The target is a DUF488 domain-containing protein from Alphaproteobacteria. Its site centers on a loop running from E49 to S59, where the hydrophobic L50, P51 and L52 sit beside the basic R54 and R56. The loop leads into a helix that begins with K60 and N61, and R78, K84, R87 and R110 add more positive charge around the site.

Target sequence: MKDGHSELKLCPEGTAKQVFTIGYEGTEISGFVEVLIAAGIETLVDIRELPLSRKRGFSKNGLRTALEENGISYVHMRDLGDPKEGRLAARAGDYATFQRVFSDHMKTERATTALRELNSLVGKSTVCLLCFEKCHLGCHRSIVVEHLMQLDLIEARHI

Starting design: QNNLPPEQQTDEDIEFRLLMIVMRIMDGEATPEEAFRVVSQYSAEKTAKLLDAEELKIIIEFLLQ

Folding the sequences together gives this model.
């Protein structure tokens, strides 16, 4: 009896696209950039509806400059941002309302178009999604990842 | 909110103030008087340097209502 020694040559789990997420809460710009470099991030995708911060270096133009000076591309996808009602609900700790509001936003034509563009970018580059909150469950980036997983085989790493 | 005259503000300070007005317009919280007061402190050239086309459109359409 011949033993079947067919080596199953499956693509490793590495055929999954990888996406990273990060929040800048509690960081400073230089340390933040160092974390991205250490993780091998090639493109930061800013998913803030409003790309402003009182924290030095984290409003859109300053952040772009700091990243691009270190060889990291910056892309702002406003249409993946959390709308006002979702932002207010998350700040109030009303997670159920936050999830409902943002999930409904993700069904819009603008958000679905932006999500497809993000999915294409994740296939070409080591992408990290940016929002404010340190814990990824405190902002919409986890929900964006969940929606990416509906489009493709995605592995997420929350830094 | 404006602790410094415009000529002493950094581009980052100016960007924050301009983006804050954009945010307040998008959220339905701005008045035309408030938006005009902030925007008129800066040249059109500086504003166009710091805001993207969508942000500029938001401000312009709001001020023209």
């Amino acid at each position: 009896m011949k033993d079947g020694h067919s080596e199953l040559k499956l693509c490793p789990e590495g055929t999954a696209k990888q996406v990273f997420t990060i929040g800048y809460e509690g960081t400073e710009i230089s340390g933040f950039v160092e974390v991205l470099i250490a993780a091998g991030i090639e493109t930061l995708v800013d998913i803030r509806e409003l790309p402003l911060s009182r924290k030095r270096g984290f409003s859109k133009n300053g952040l772009r400059t700091a990243l691009e000076e270190n060889g990291i591309s910056y892309v702002h996808m406003r249409d993946l941002g959390d709308p006002k009602e979702g932002r207010l609900a998350a700040r109030a700790g009303d997670y159920a309302t936050f999830q409902r509001v943002f999930s409904d936003h993700m069904k819009t034509e603008r958000a679905t178009t932006a999500l497809r563009e993000l999915n294409s970018l994740v296939g070409k580059s080591t992408v990290c999604l940016l929002c404010f909150e340190k814990c990824h469950l405190g902002c919409h980036r986890s929900i964006v990842v969940e929606h990416l997983m509906q489009l493709d085989l995605i592995e997420a790493r929350h830094i | 909110q404006n602790n410094l005259p415009p000529e002493q503000q950094t581009d980052e300070d100016i960007e924050f103030r301009l983006l804050m007005i954009v945010m307040r317009i998008m959220d339905g919280e701005a008045t035309p008087e408030e938006a005009f007061r902030v925007v008129s402190q800066y040249s059109a050239e500086k504003t166009a340097k710091l805001l993207d086309a969508e942000e500029l459109k938001i401000i312009i359409e709001f001020l023209l209502q």

The binder is a helical miniprotein of 65 residues. Its helix 1 lies along the target's loop, while acidic residues in and just before helix 4 face the target's K60, R78 and R110. All structures here are computed, so every effect on binding is a prediction, not a measurement. Each mutant is made from the running best, initially the starting design, and compared with it.

If the binder is given L19Y, it is expected to bind the target far worse. L19, in helix 1, rests against the target's L52, and with tyrosine there the complex has no reliable modeled arrangement. The larger ring may not be accommodated in these surroundings, but there are no new contacts to confirm that. The starting design stays.

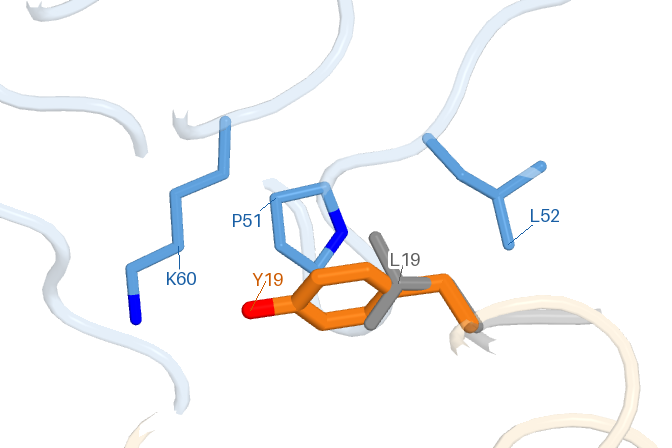
L19Y near the target's P51, L52 and K60, with the old side chain in gray, the new one in orange and target residues in blue. Each close-up shows one of several predicted models, with close polar atoms joined by dashes; some don't hold up in repeat predictions, and the text doesn't count them.

Our calculations indicate that E54F+E55G disfavors complex formation. Both positions are in helix 4, where E54 forms salt bridges with the target's R78 and R110, and E55 with its K60 and R78. F54 only leans on R78, and G55 keeps no lasting contact. Lost polar contacts or glycine's poor helix propensity could contribute, but the replacements cannot be judged separately. Neither is kept.

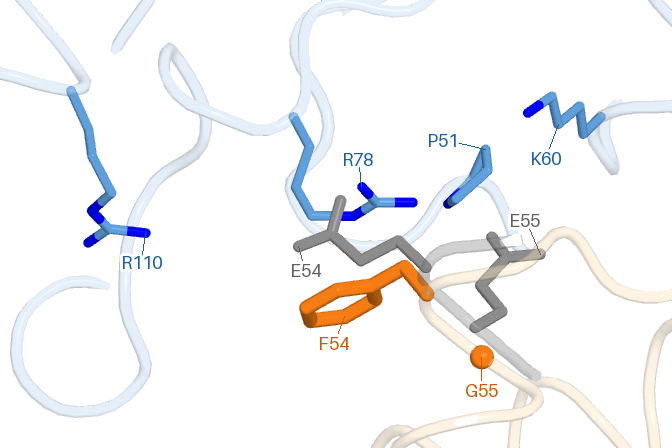
E54F+E55G with the target's P51, K60, R78 and R110.

Carrying D52L, the binder is predicted to bind far worse than the running best. Binder D52, in the loop before helix 4, pairs with the target's K60 and R78. Leucine cannot form these salt bridges, and the mutant finds no convincing placement. This basic patch appears to need a polar, probably acidic, partner here, so aspartate remains.

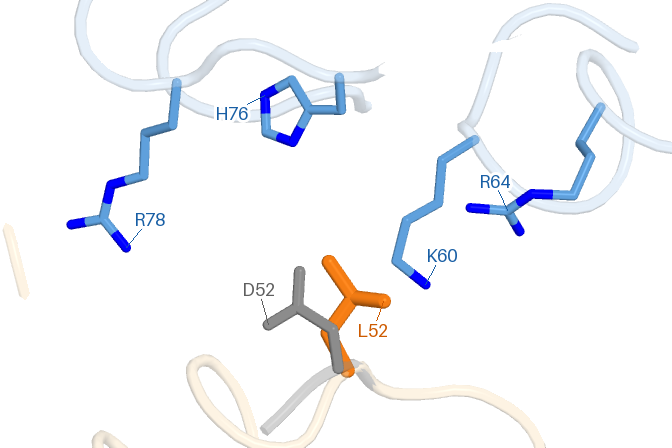
D52L with the target's K60, R64, H76 and R78.

After R17K+A44F, the binder is expected to bind about as before. Position 17 in helix 1 and position 44 in helix 3 have no persistent contact with the target, before or after, which probably explains the indifference. The running best is unchanged.

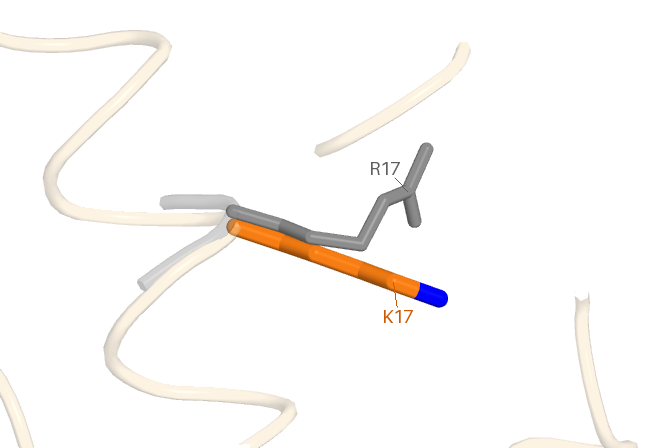
R17K, with no target residue close enough to be drawn.

With E55S+I58T, the binder is expected to bind the target better. In helix 4, S55 gives up the glutamate's salt bridges to the target's K60 and R78 and hydrogen-bonds to R78 instead. T58 just grazes that arginine, with which I58 has no steady contact. Elsewhere, binder V22 now packs against the target's L50, and binder E54 against R78. Smaller polar side chains may let the surfaces settle closer, though neither replacement can be credited alone. This mutant becomes the running best.

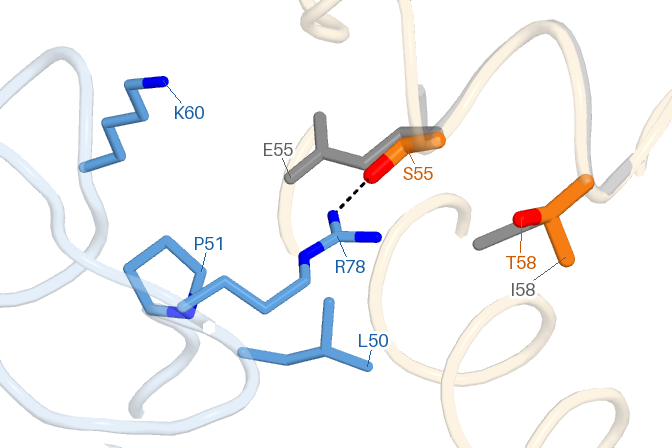
E55S+I58T with the target's L50, P51, K60 and R78.

The calculations indicate that D13E+E61K disfavors complex formation. In the running best, D13 of helix 1 has a salt bridge to the target's R56, which the longer glutamate does not maintain. Binder position 61, in helix 4, stays clear of the target either way, and binder M23 gains packing against the target's L52. The lost bridge is a plausible cause, but so is adding positive charge opposite a basic site. Both replacements are dropped.

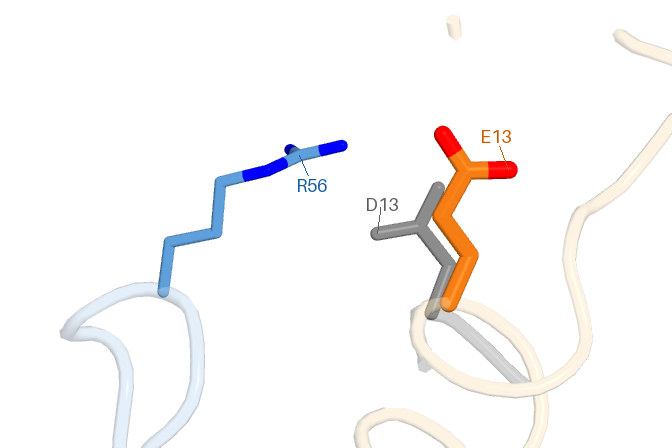
D13E with the target's R56.

Carrying L19Y, this time on top of E55S+I58T, the binder is predicted to bind better than the running best. Leucine here touches the target's P51 and L52. Tyrosine extends that packing to the target's L50 and hydrogen-bonds to K60, while the backbone of binder L50 also gains a hydrogen bond to K60. An unfavorable approach between binder E54 and the target's D79 disappears.

The same replacement fares very badly in the starting design, so its value depends on the helix 4 changes. One possibility is that removing E55 frees space or releases the target's K60 for the tyrosine. Y19 is carried forward.

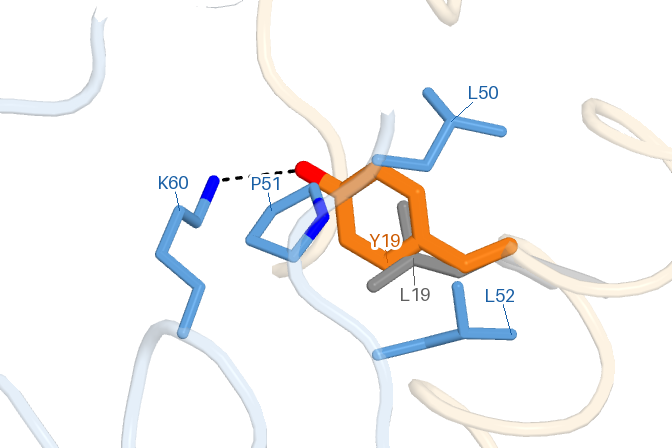
L19Y with the target's L50, P51, L52 and K60.

After E15Y, the binder is predicted to bind much more loosely. E15, in helix 1, sits against the target's S59 and N61 and hydrogen-bonds to both the backbone and the side chain of N61. Tyrosine leaves no dependable model of the complex. A carboxylate suits the exposed backbone NH groups at the start of a helix, a role that an aromatic ring probably cannot fill. E15 stays.

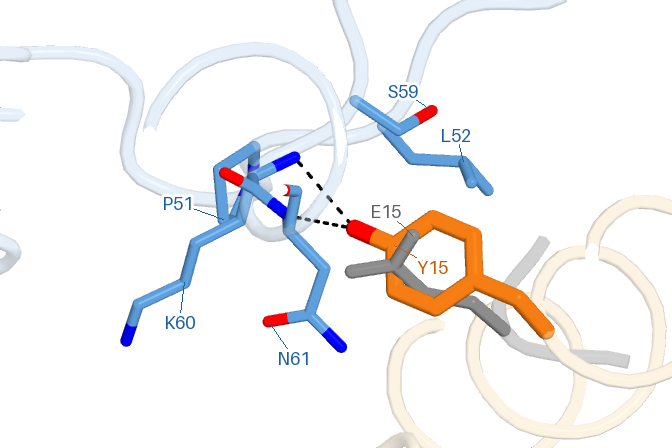
E15Y with the target's P51, L52, S59, K60 and N61.

If given M26E, the binder is expected to bind the target far worse. M26, late in helix 1, packs against the target's E49 and L50, and the mutant cannot be placed with confidence. Glutamate would put a negative charge beside E49 and remove nonpolar cover from that leucine, a likely poor fit even in a mostly basic site. Methionine is retained.

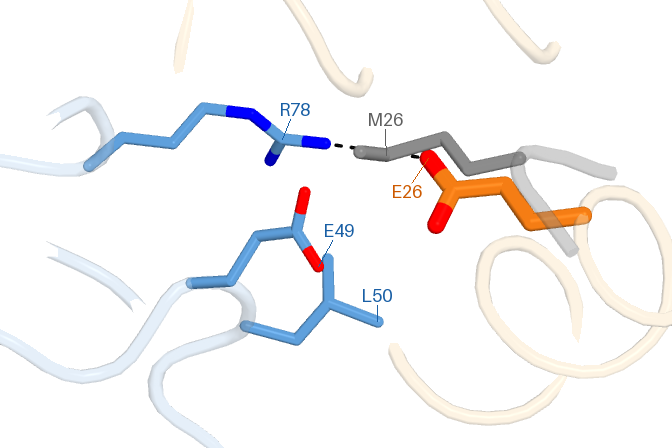
M26E with the target's E49, L50 and R78.

Our calculations indicate that E15Q strongly disfavors complex formation. Glutamine has nearly the shape of glutamate, yet the arrangement around the target's S59 and N61 gives way to an uncertain complex. Size alone therefore seems not to be the issue: the position probably needs the negative charge, with both oxygens able to accept hydrogen bonds. The replacement is discarded.

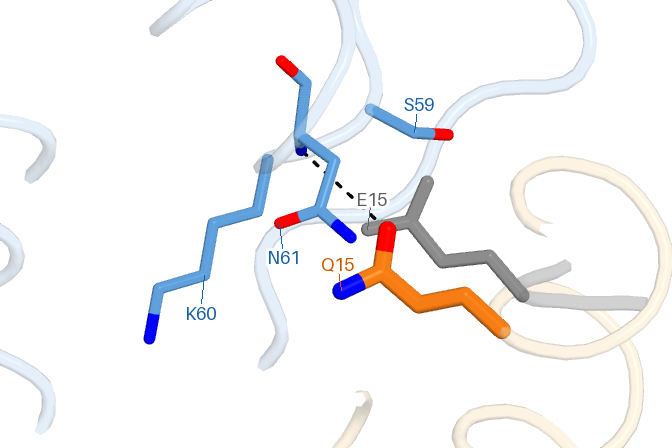
E15Q with the target's S59, K60 and N61.

Carrying F16I+M23R, the binder is predicted to bind better than the running best. Both lie in helix 1. F16 spreads over the target's L52, S53 and R54, whereas I16 touches only L52. R23 keeps methionine's packing on the target's L50 and reaches R87, despite their like charges. Binder Y19 loses its hydrogen bond to the target's K60. These contacts do not readily explain the gain, and its source within the pair is unknown. Both replacements enter the running best.

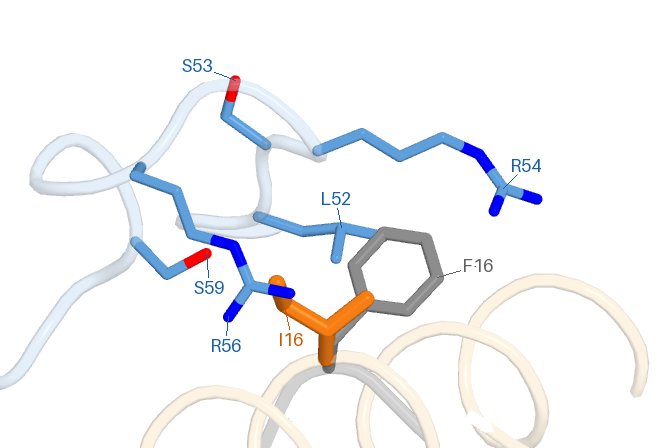
F16I with the target's L52, S53, R54, R56 and S59.

After R23I+E29A, the binder is expected to bind much more loosely, and no trustworthy complex emerges. The pair removes the long side chain that lies against the target's L50 and R87, along with the salt bridge from E29, in the loop after helix 1, to the target's K84. Short, branched isoleucine may lack the necessary reach, and alanine cannot pair with lysine. Either could be responsible, and neither is adopted.

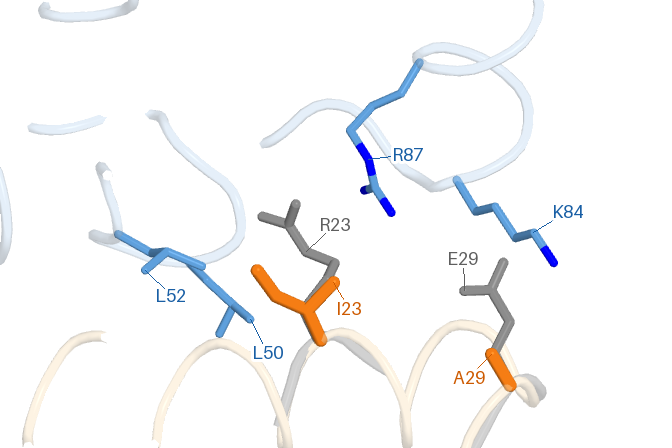
R23I+E29A, laid onto the earlier design's pose, with the target's L50, L52, K84 and R87.

Given E15H+M20Y, the binder is expected to bind the target far worse. By now E15 hydrogen-bonds to the backbone of both K60 and N61 on the target, and M20, also in helix 1, packs against the target's L52 and R54. The mutant has no well-defined position on the target. Losing the carboxylate could be enough, as with the other replacements at 15, so little can be concluded about Y20. The running best stands.

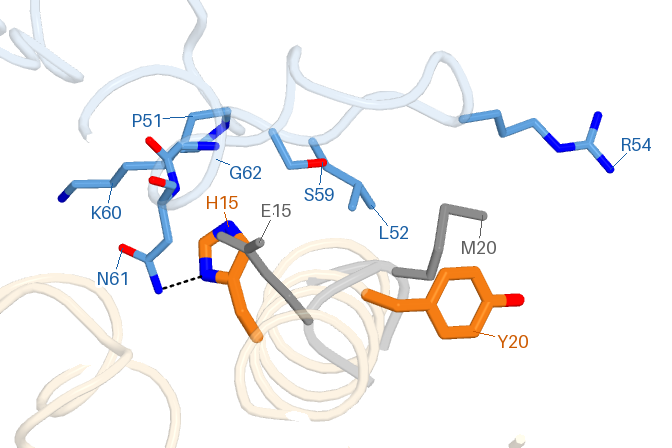
E15H+M20Y with the target's P51, L52, R54, S59, K60, N61 and G62.

The calculations indicate that E54K is roughly neutral toward complex formation. Binder E54 packs on the target's R78 and forms salt bridges with R78 and R110. Lysine keeps the packing and sits near those like charges, but finds a salt bridge to the target's D79. The new pairing may offset the losses, suggesting that this position does not strictly require an acid. E54 is left in place.

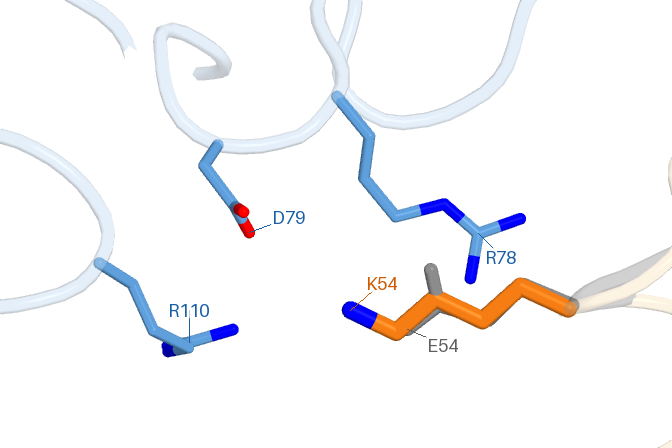
E54K with the target's R78, D79 and R110.

Carrying Y19L+R23D, the binder is predicted to bind far worse than the running best. Y19 covers the target's L50, P51, L52 and K60, and R23 lies against the target's L50 and R87. Without them the modeled complex is unreliable. Leucine at 19 is tolerated in earlier designs, which casts suspicion on a short acid beside the target's hydrophobic L50, but D23 is not tested alone. Neither is kept.

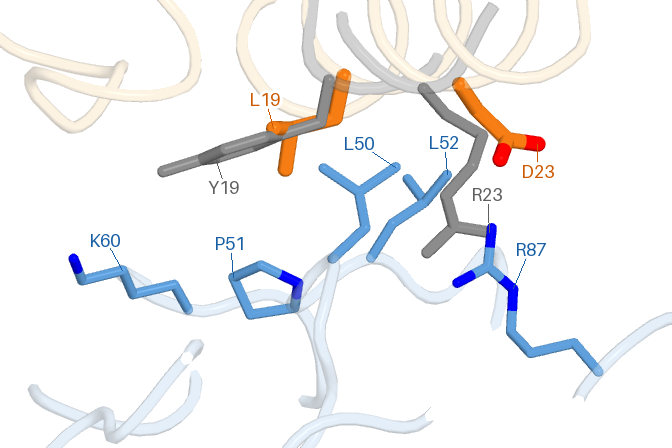
Y19L+R23D with the target's L50, P51, L52, K60 and R87.

After I16R, the binder is predicted to bind more loosely. Arginine keeps the contact with the target's L52 and adds one with its R54, while binder Y19 trades packing on the target's K60 for a hydrogen bond. The added contact brings no benefit, perhaps because a positive charge near the target's R54 and R56 suits this spot less than a nonpolar group does. I16 stays.

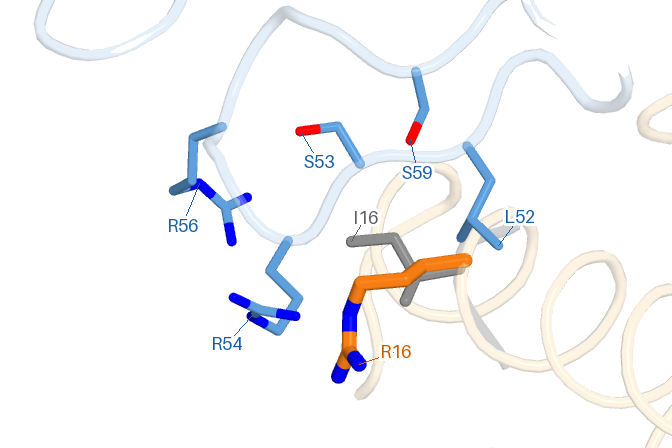
I16R with the target's L52, S53, R54, R56 and S59.

The best design overall carries F16I+L19Y+M23R+E55S+I58T. It is predicted to bind far better than the starting design, and its interface is modeled with confidence.

Final design: QNNLPPEQQTDEDIEIRLYMIVRRIMDGEATPEEAFRVVSQYSAEKTAKLLDAESLKTIIEFLLQ

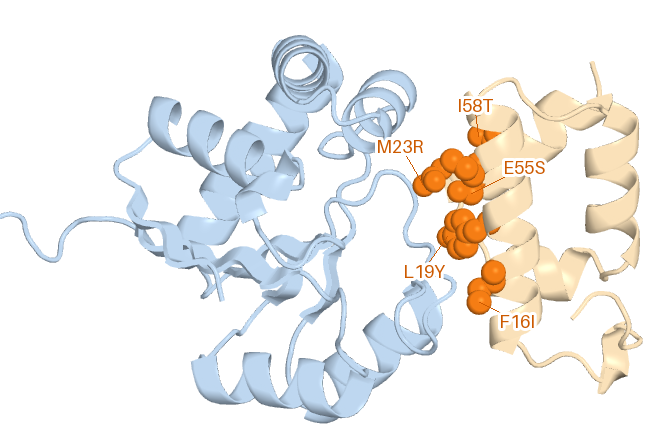
The whole final complex, with the target in pale blue, the binder in pale orange and the side chains that differ from the start as orange spheres.

For this target, the predictions favor a helix that covers the target's L50, P51 and L52 with binder I16, Y19, M20, V22, R23 and M26. They favor a nonpolar side chain at 16, methionine over an acid at 26, and apparently a long side chain at 23. Tyrosine helps at 19 once the small polar S55 and T58 are present.

Around this core, the clearest preferences are binder E15 at the start of the target's K60–N61 helix and binder D52 facing the target's R78. Binder E12 and D13 pair with the target's R56, D27 with R87, and E29 with K84, though none is tested singly. Binder position 54 accepts glutamate or lysine. The predictions argue against replacing E15, even with glutamine, making binder position 52 hydrophobic, putting arginine at 16, or placing acids against the target's E49 and L50.